# Mutating an antibody Fv against 2'-deoxynucleoside 5'-phosphate N-hydrolase 1

This site on 2'-deoxynucleoside 5'-phosphate N-hydrolase 1 mixes hydrophobic and charged side chains across helices, strands and loops. The problem was to bury the former without stranding the latter away from water. Every effect on binding was inferred from computed models of the complex, and neither structures nor outcomes were measured.

Target: MNIYFCGSIRGGRQDVNIYQRIVKKLQQYGTVLTEHVSSGSLSEKGEDAALDGDKAIHDRDVEWLMMADVIVAEVTQPSLGVGYELGRAVALNKRVFCLFRPSSGKVLSAMIRGASTNSLFQVRDYTEDEVESILEKYFNTIGKN

Starting Fv: VH: QVQLQESGPGLVKPSETLSLTCTVSGFSISDSNWHWVRQAPGKGLEWLGVIYANGLVLYNTPFTSRLTISVDTSKNQFSLKLSSVTAADTAVYYCARDRISVLTHWGQGTLVTVSS VL: EIVLTQSPDFQSVTPKEKVTITCRASQSISKFLHWYQQKPDQSPKLLIKHASKLASGIPSRFSGSGSGTDFTLTINSLEAEDAATYYCQQGLALPFTFGQGTKLEIK

A model of the two together, with the target as the first chain:
Amino acid sequence: MNIYFCGSIRGGRQDVNIYQRIVKKLQQYGTVLTEHVSSGSLSEKGEDAALDGDKAIHDRDVEWLMMADVIVAEVTQPSLGVGYELGRAVALNKRVFCLFRPSSGKVLSAMIRGASTNSLFQVRDYTEDEVESILEKYFNTIGKN
Amino acid sequence: QVQLQESGPGLVKPSETLSLTCTVSGFSISDSNWHWVRQAPGKGLEWLGVIYANGLVLYNTPFTSRLTISVDTSKNQFSLKLSSVTAADTAVYYCARDRISVLTHWGQGTLVTVSS
Amino acid sequence: EIVLTQSPDFQSVTPKEKVTITCRASQSISKFLHWYQQKPDQSPKLLIKHASKLASGIPSRFSGSGSGTDFTLTINSLEAEDAATYYCQQGLALPFTFGQGTKLEIK
């Protein structure tokens, strides 16, 4: 099973800690595809030009979306990149599991929360202590299908 | 130009901790993902783990209980600690820079021998 | 994890000949296959990224091709300095994995 994990690259220390736990748990269910970095700067030889780097990141991430059996997204920290990837995933009819922490005091975008169904696109509010058990229940449920 | 240099003790006793530092110059450590790879004498390359620019750390499964990778942004360095070493951990250790899942820049490597 | 199998393990070759090295992945890795050259007592050096894109400063006699599970590194006119061990690496998923290596020697 190929699992694409999405999370904001602009998240704080709390976000990185929860991403670590999520990815570690996801590795129990399959191959995890993820990247949390950042275009390179231009090199003097042009090999790492920012525009070419952005295209390579975009094309790789789209390829990961196409290969994924499941997308898991931590959506607490707003991110245009995560939002774009989720939009592409919906258009590809991919299975998506979004995780949101209400304790952040943030409000999840209506575009993400409103996409929620009982089927392919799910949004789950969670507390940090619950995350491993929530993932376990989710993957046990989809594994029966 | 990006340059990476491994440093640390070349000899470590069995059961002790192997500790290495990679010093990065010509590029900010906060702008890339950084990897450790090793090569036992006469053998192929073995990936150990990565620290992402955001601080996320992932390890190769056999090493999850023994390996720690960390970063010191103020020194532009990242480090490897491998606990409870045996002779099987004798290898040349490389640090490497990741760009878009490619290991684009490698350090010169440092041999670490595990011996009494 | 994704296993990469190279062929051949070893090849003795004459200068100016064409050399072909293959790498096969245990599952599709799309184009996320990279090639490295390692000379004795040196660190690996990137040759080819993303199956076919030549790295900066690498001579045009090196080329790569393939997608999915089957990949090829080609040296179109071997030079003596090309004697080295060559590794493929998949960059699709962690753990990153390497092929077992192909050693080229000059006759």

Numbering is sequential along each chain. Antibody residues are marked VH or VL, and unmarked ones belong to the target. Each trial began from the parent, the best design so far.

## Trial 1: asparagine in place of VH Leu56, glutamine of VH Leu58, threonine of VH Ile100, aspartate of VL Ala93

VH Leu56 had rested against Gln20 and His36, VH Leu58 against Val23, and VH Ile100 against Gly53, Ala56, Ile57 and Arg60. VL Ala93 had grazed Thr31–Leu33. The variant was predicted to bind far more weakly. It could not be placed reliably, perhaps because three hydrophobic contact residues had turned polar.

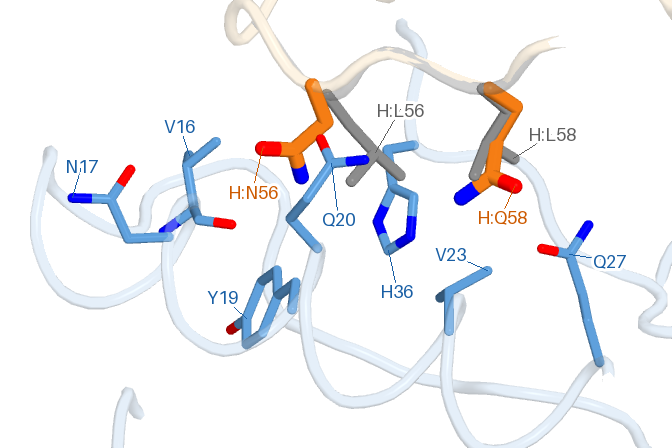
Asparagine and glutamine (orange) in place of VH Leu56 and VH Leu58 (gray), overlaid on the parent's pose near target Gln20, Val23 and His36 (blue). Throughout, dashed lines are the polar contacts of just the one model drawn; the text follows the consensus of the predictions, so the two can differ.

## Trial 2: methionine in place of VH Asn33, tyrosine of VH Arg99

VH Asn33 had hydrogen-bonded to Glu35 and touched Val37, while VH Arg99 skimmed Ser41, Asp48 and Gly53. Predicted binding hardly changed, and the parent stayed. Methionine kept Val37 without the hydrogen bond, and tyrosine only brushed Gly53.

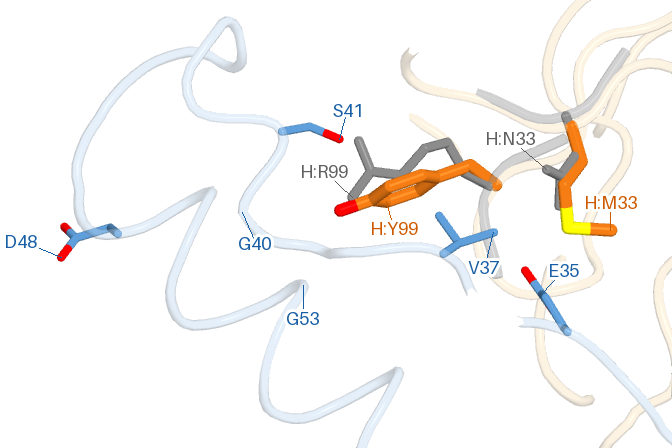
Methionine and tyrosine in place of VH Asn33 and VH Arg99, near Glu35, Val37 and Gly53.

## Trial 3: phenylalanine in place of VH Tyr52 and VL Leu92, threonine of VH Ser101, glycine of VL Ala93

VH Tyr52 had contacted Glu35 and His36, VL Leu92 had covered Leu33 and Met67, VH Ser101 had hydrogen-bonded to Arg60, and VL Ala93 had grazed Thr31–Leu33. Predicted to bind more tightly, this variant became the parent.

VH Phe52 met His36 and Val37, VH Thr101 met Val37 and Trp64, and VL Phe92 added packing against Asn2 and Trp64. VL Gly93 remained peripheral. Broader nonpolar contact probably helped, though no mutation was isolated.

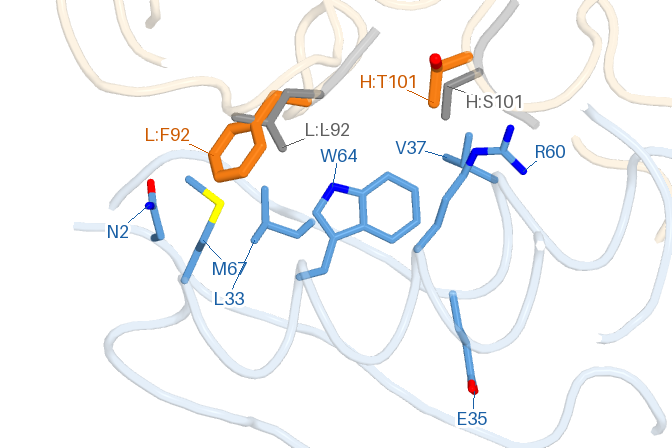
Phenylalanine and threonine in place of VL Leu92 and VH Ser101, near Leu33, Val37 and Trp64.

## Trial 4: leucine in place of VH Asp98, phenylalanine of VL Leu94

VH Asp98 had lacked a steady contact, and VL Leu94 had shared a backbone hydrogen bond with Val32. The pair was predicted to bind more tightly and was kept. VL Phe94 preserved that bond and reached Thr34 and Val37, while VH Leu98 found no partner. Either the added packing or removing a charge near an acidic surface could have contributed.

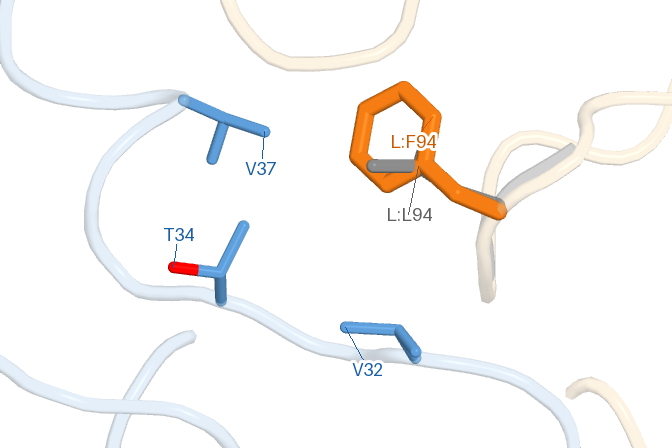
Phenylalanine in place of VL Leu94, beside Val32, Thr34 and Val37.

## Trial 5: leucine in place of VH Phe52, tyrosine of VL Phe92

VH Phe52 had covered His36 and Val37, and VL Phe92 had sat among Asn2, Leu33, Trp64 and Met67. Much weaker binding was predicted. With no dependable pose, contacts could not show whether the lost ring or the added hydroxyl mattered.

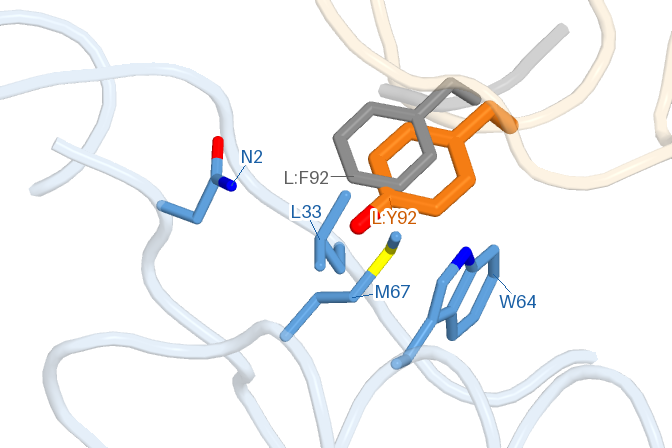
Tyrosine in place of VL Phe92, among Asn2, Leu33, Trp64 and Met67.

## Trial 6: aspartate in place of VH Asn33, tyrosine of VH Phe52, leucine of VL Phe92 and VL Phe94

VH Asn33 had bonded to the Val37 backbone, and the three rings had covered a surface including Leu33, Val37 and Trp64. This combination was predicted to bind more weakly. The pose shifted, VH Asp33 lay near Glu35, and both leucines covered less, suggesting charge repulsion and poorer packing.

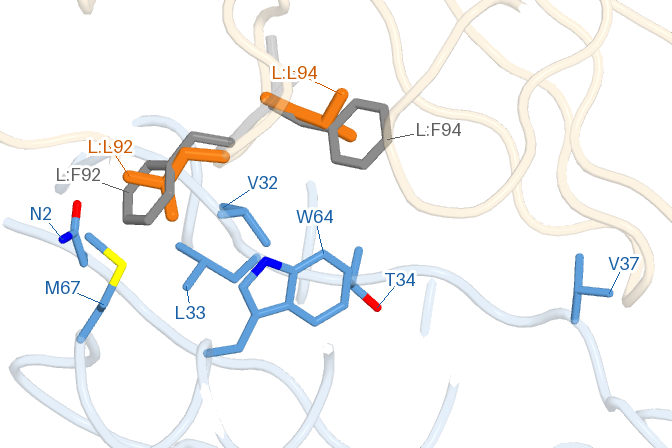
Leucines in place of VL Phe92 and VL Phe94, near Leu33, Val37 and Trp64.

## Trial 7: alanine in place of VH Val57

The valine's backbone had hydrogen-bonded to Gln20. The variant was predicted to bind about as tightly and was set aside. Alanine made the same bond, which presumably needed little from the side chain.

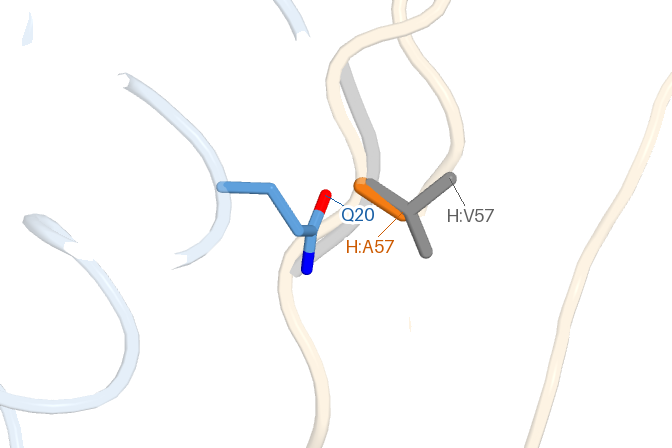
Alanine in place of VH Val57, beside Gln20.

## Trial 8: serine in place of VH Asn54, phenylalanine of VH Leu56, methionine of VL Phe92, leucine of VL Phe94

VH Asn54 had hydrogen-bonded to His36, and VH Leu56 had touched Tyr19, Gln20 and His36. The VL rings had spanned the patch around Leu33, Val37 and Trp64. Predicted binding fell sharply. Serine lost the hydrogen bond and both VL replacements packed less, apparently outweighing the reach of VH Phe56 to Val16 and Val23.

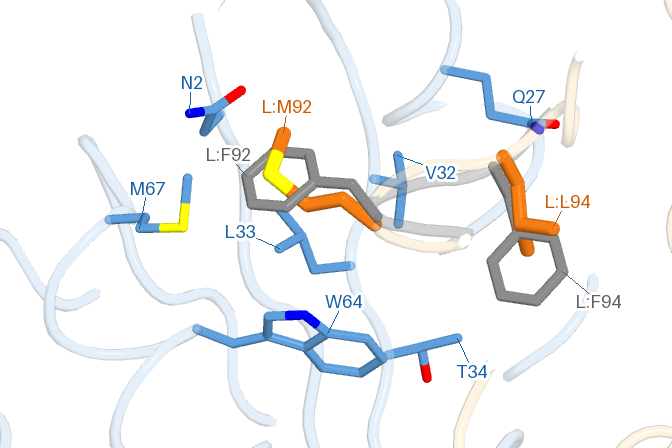
Methionine and leucine in place of VL Phe92 and VL Phe94, near Val32, Leu33 and Met67.

## Trial 9: isoleucine in place of VH Leu58

The leucine had leaned on Val23. With its isomer, the Fv was predicted to bind more tightly, and the mutation was carried forward. Isoleucine touched the same residue, so the contacts left the gain unexplained.

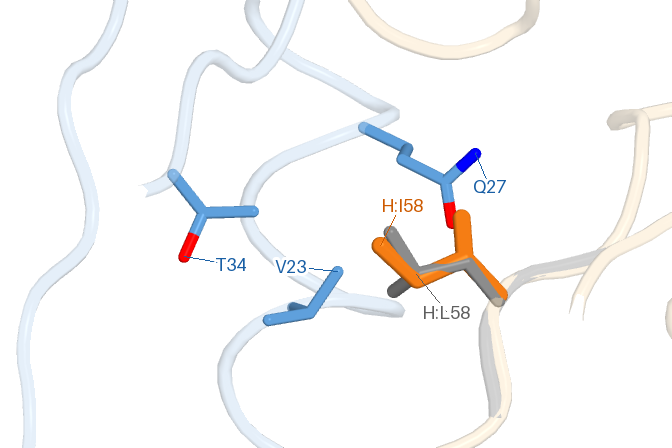
Isoleucine in place of VH Leu58, near Val23, Gln27 and Thr34.

## Trial 10: alanine in place of VH Val57

In this parent, valine had only brushed Gln20. Predicted binding stayed level, so valine remained. Alanine's backbone bonded to Gln20, while VH Arg99 and VH Ile100 lost contacts elsewhere.

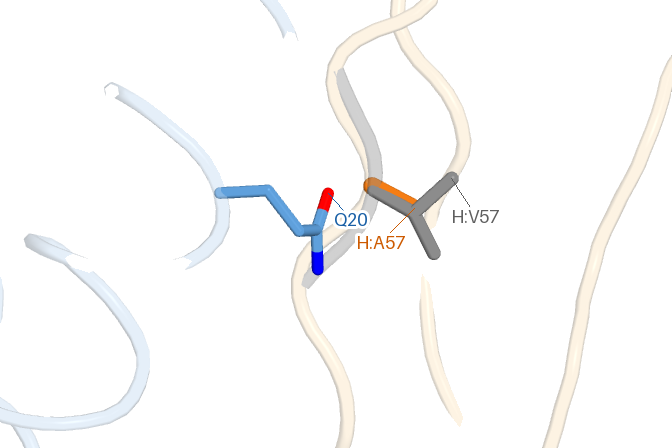
Alanine in place of VH Val57, with Gln20.

## Trial 11: leucine in place of VH Asn54 and VH Ile58, glycine of VL Ser28, glutamate of VL Phe92

VH Asn54 had bonded to His36, VH Ile58 had touched Val23, VL Ser28 had skimmed Met67, and VL Phe92 had nestled against Leu33 and Trp64. The Fv was predicted to bind far more weakly, and no trustworthy pose emerged. A charge facing hydrophobic residues and a lost hydrogen bond were plausible causes.

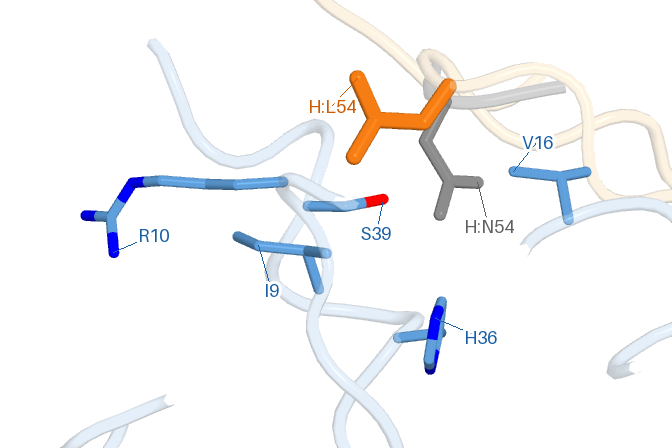
Leucine in place of VH Asn54, overlaid on the parent's pose near Val16 and His36.

## Trial 12: tyrosine in place of VH Arg97, leucine of VH Ile100

The arginine had formed a salt bridge with Glu47, and the isoleucine had contacted Val37, Leu51 and Arg60. Weaker binding was predicted. Tyrosine lay against Leu42 and bonded to its backbone, while leucine met Asp52 and Arg60. These contacts may not have repaid the lost charge pair.

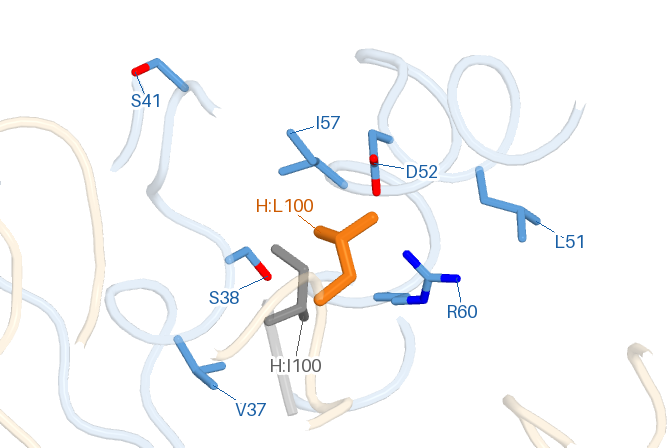
Leucine in place of VH Ile100, near Val37, Leu51, Asp52 and Arg60.

## Trial 13: tyrosine in place of VH Phe52

The phenylalanine had lain against His36 and Val37. With just a hydroxyl added, the variant was predicted to bind more weakly. Tyrosine kept both contacts and added Glu35, but VH Asn33 lost its bond to the Val37 backbone. The hydroxyl may have disturbed this loop's fit.

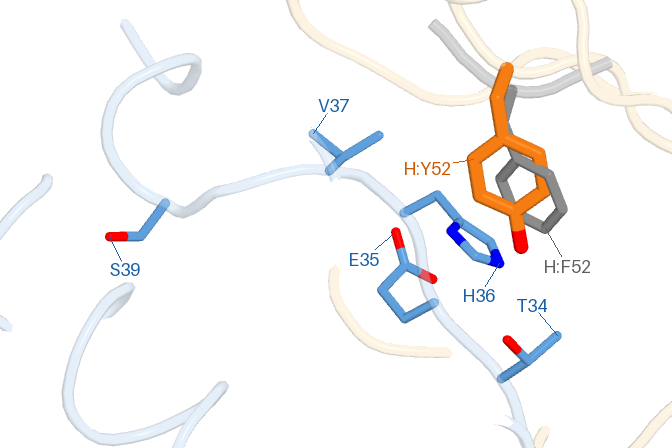
Tyrosine in place of VH Phe52, beside Glu35, His36 and Val37.

## Trial 14: alanine in place of VH Ser32, aspartate of VH Asn33, proline of VH Ala53, tyrosine of VL Phe32

VH Ser32 and VH Ala53 had grazed Gly40, VH Asn33 had bonded to the Val37 and Gly40 backbones, and VL Phe32 had covered Arg60, Glu63 and Trp64. The result was predicted to bind more tightly and became the parent.

VL Tyr32 kept that packing and added a hydrogen bond to Glu63. VH Asp33 touched Val37 and bonded to the Ser38 backbone, whereas in trial 6 it had faced Glu35. VH Ala32 and VH Pro53 made little contact. The new bonds, or an altered loop shape, may have helped.

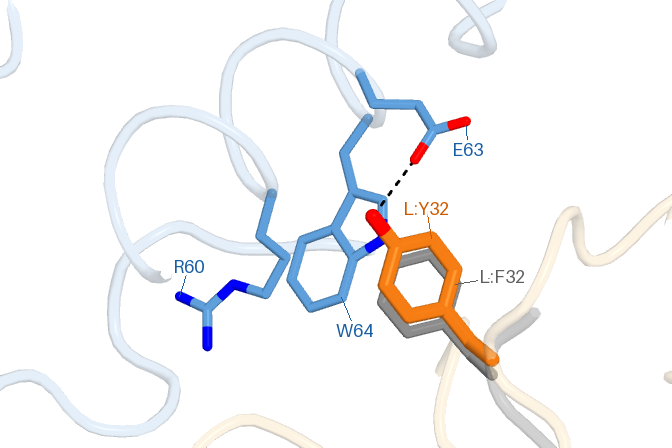
Tyrosine in place of VL Phe32, beside Arg60, Glu63 and Trp64.

## Trial 15: glycine in place of VH Asp33, valine of VH Phe52, phenylalanine of VL Ser30, proline of VL Phe94

VH Asp33, VH Phe52 and VL Phe94 had surrounded Val37, and VL Ser30 had hydrogen-bonded to Glu63. This set was predicted to bind much more weakly. In a shifted pose, VL Phe30 met Glu63 and Met67, but packing around Val37 thinned. Proline, lacking an amide hydrogen, lost the backbone bond to Val32, probably adding to the cost.

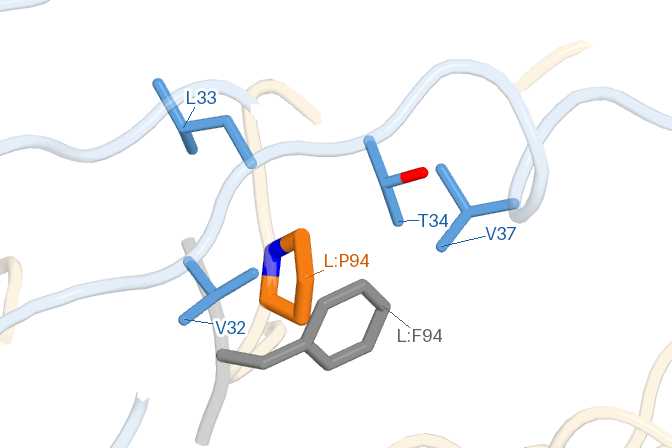
Proline in place of VL Phe94, near Val32, Thr34 and Val37.

## Trial 16: threonine in place of VH Asp31 and VL Phe94

VH Asp31 had skimmed Gly40, Ser41 and Ser43, while VL Phe94 had covered Thr34 and Val37. Far weaker binding was predicted. VH Thr31 stayed marginal. VL Thr94 still bonded to Val32 but lost the packing, suggesting that backbone pairing alone was insufficient.

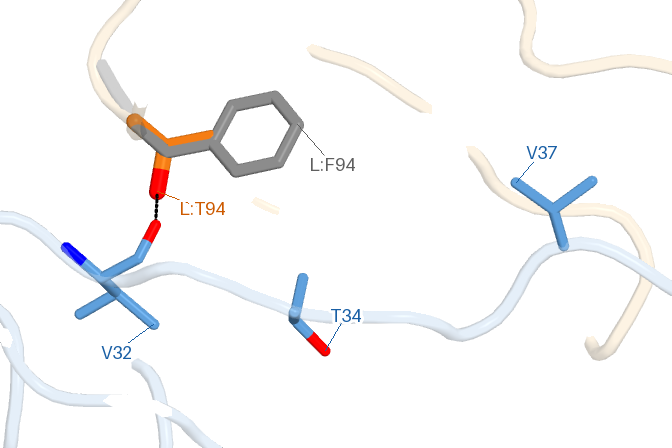
Threonine in place of VL Phe94, near Val32, Thr34 and Val37.

## Trial 17: leucine in place of VH Phe52, arginine of VH Gly55

VH Phe52 had contacted His36 and Val37, and VH Gly55 had brushed Val16. The pair was predicted to bind far more weakly. Leucine made no lasting contact and arginine approached Arg13, so lost packing and repulsion may both have contributed.

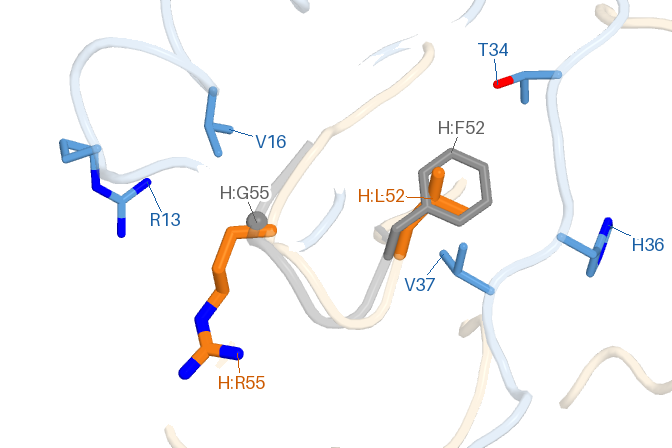
Leucine and arginine in place of VH Phe52 and VH Gly55, near Arg13, His36 and Val37.

## The resulting design

The best design came from trial 14 and also carried the mutations of trials 3, 4 and 9. It was predicted to bind far more tightly than the starting Fv, with a confidently modelled interface.

Final Fv: VH: QVQLQESGPGLVKPSETLSLTCTVSGFSISDADWHWVRQAPGKGLEWLGVIFPNGLVIYNTPFTSRLTISVDTSKNQFSLKLSSVTAADTAVYYCARLRITVLTHWGQGTLVTVSS VL: EIVLTQSPDFQSVTPKEKVTITCRASQSISKYLHWYQQKPDQSPKLLIKHASKLASGIPSRFSGSGSGTDFTLTINSLEAEDAATYYCQQGFGFPFTFGQGTKLEIK

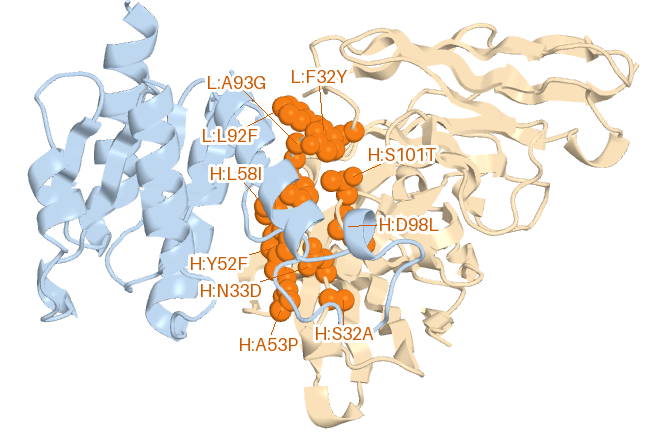
The final complex, with the target pale blue, the Fv pale orange and mutated side chains as orange spheres.

## What the target wants from a binder

The predictions favored phenylalanine at VH 52, VL 92 and VL 94, covering Leu33, Thr34, His36, Val37, Trp64 and Met67, with VH Leu56 against Tyr19 and VH Ile58 against Val23. Polar partners surrounded this core: VH Asn54 for His36, VH Asp33 for the Ser38 backbone, VL Tyr32 for Glu63, and VH Arg97 and VH Arg99 for Glu44. Only the preferences for phenylalanine over tyrosine at VH 52 and isoleucine over leucine at VH 58 were isolated by single mutations.

The predictions disfavored variants that removed or hydroxylated the core rings, made hydrophobic contact residues polar, put a positive charge beside Arg13, or broke the backbone pairing with Val32.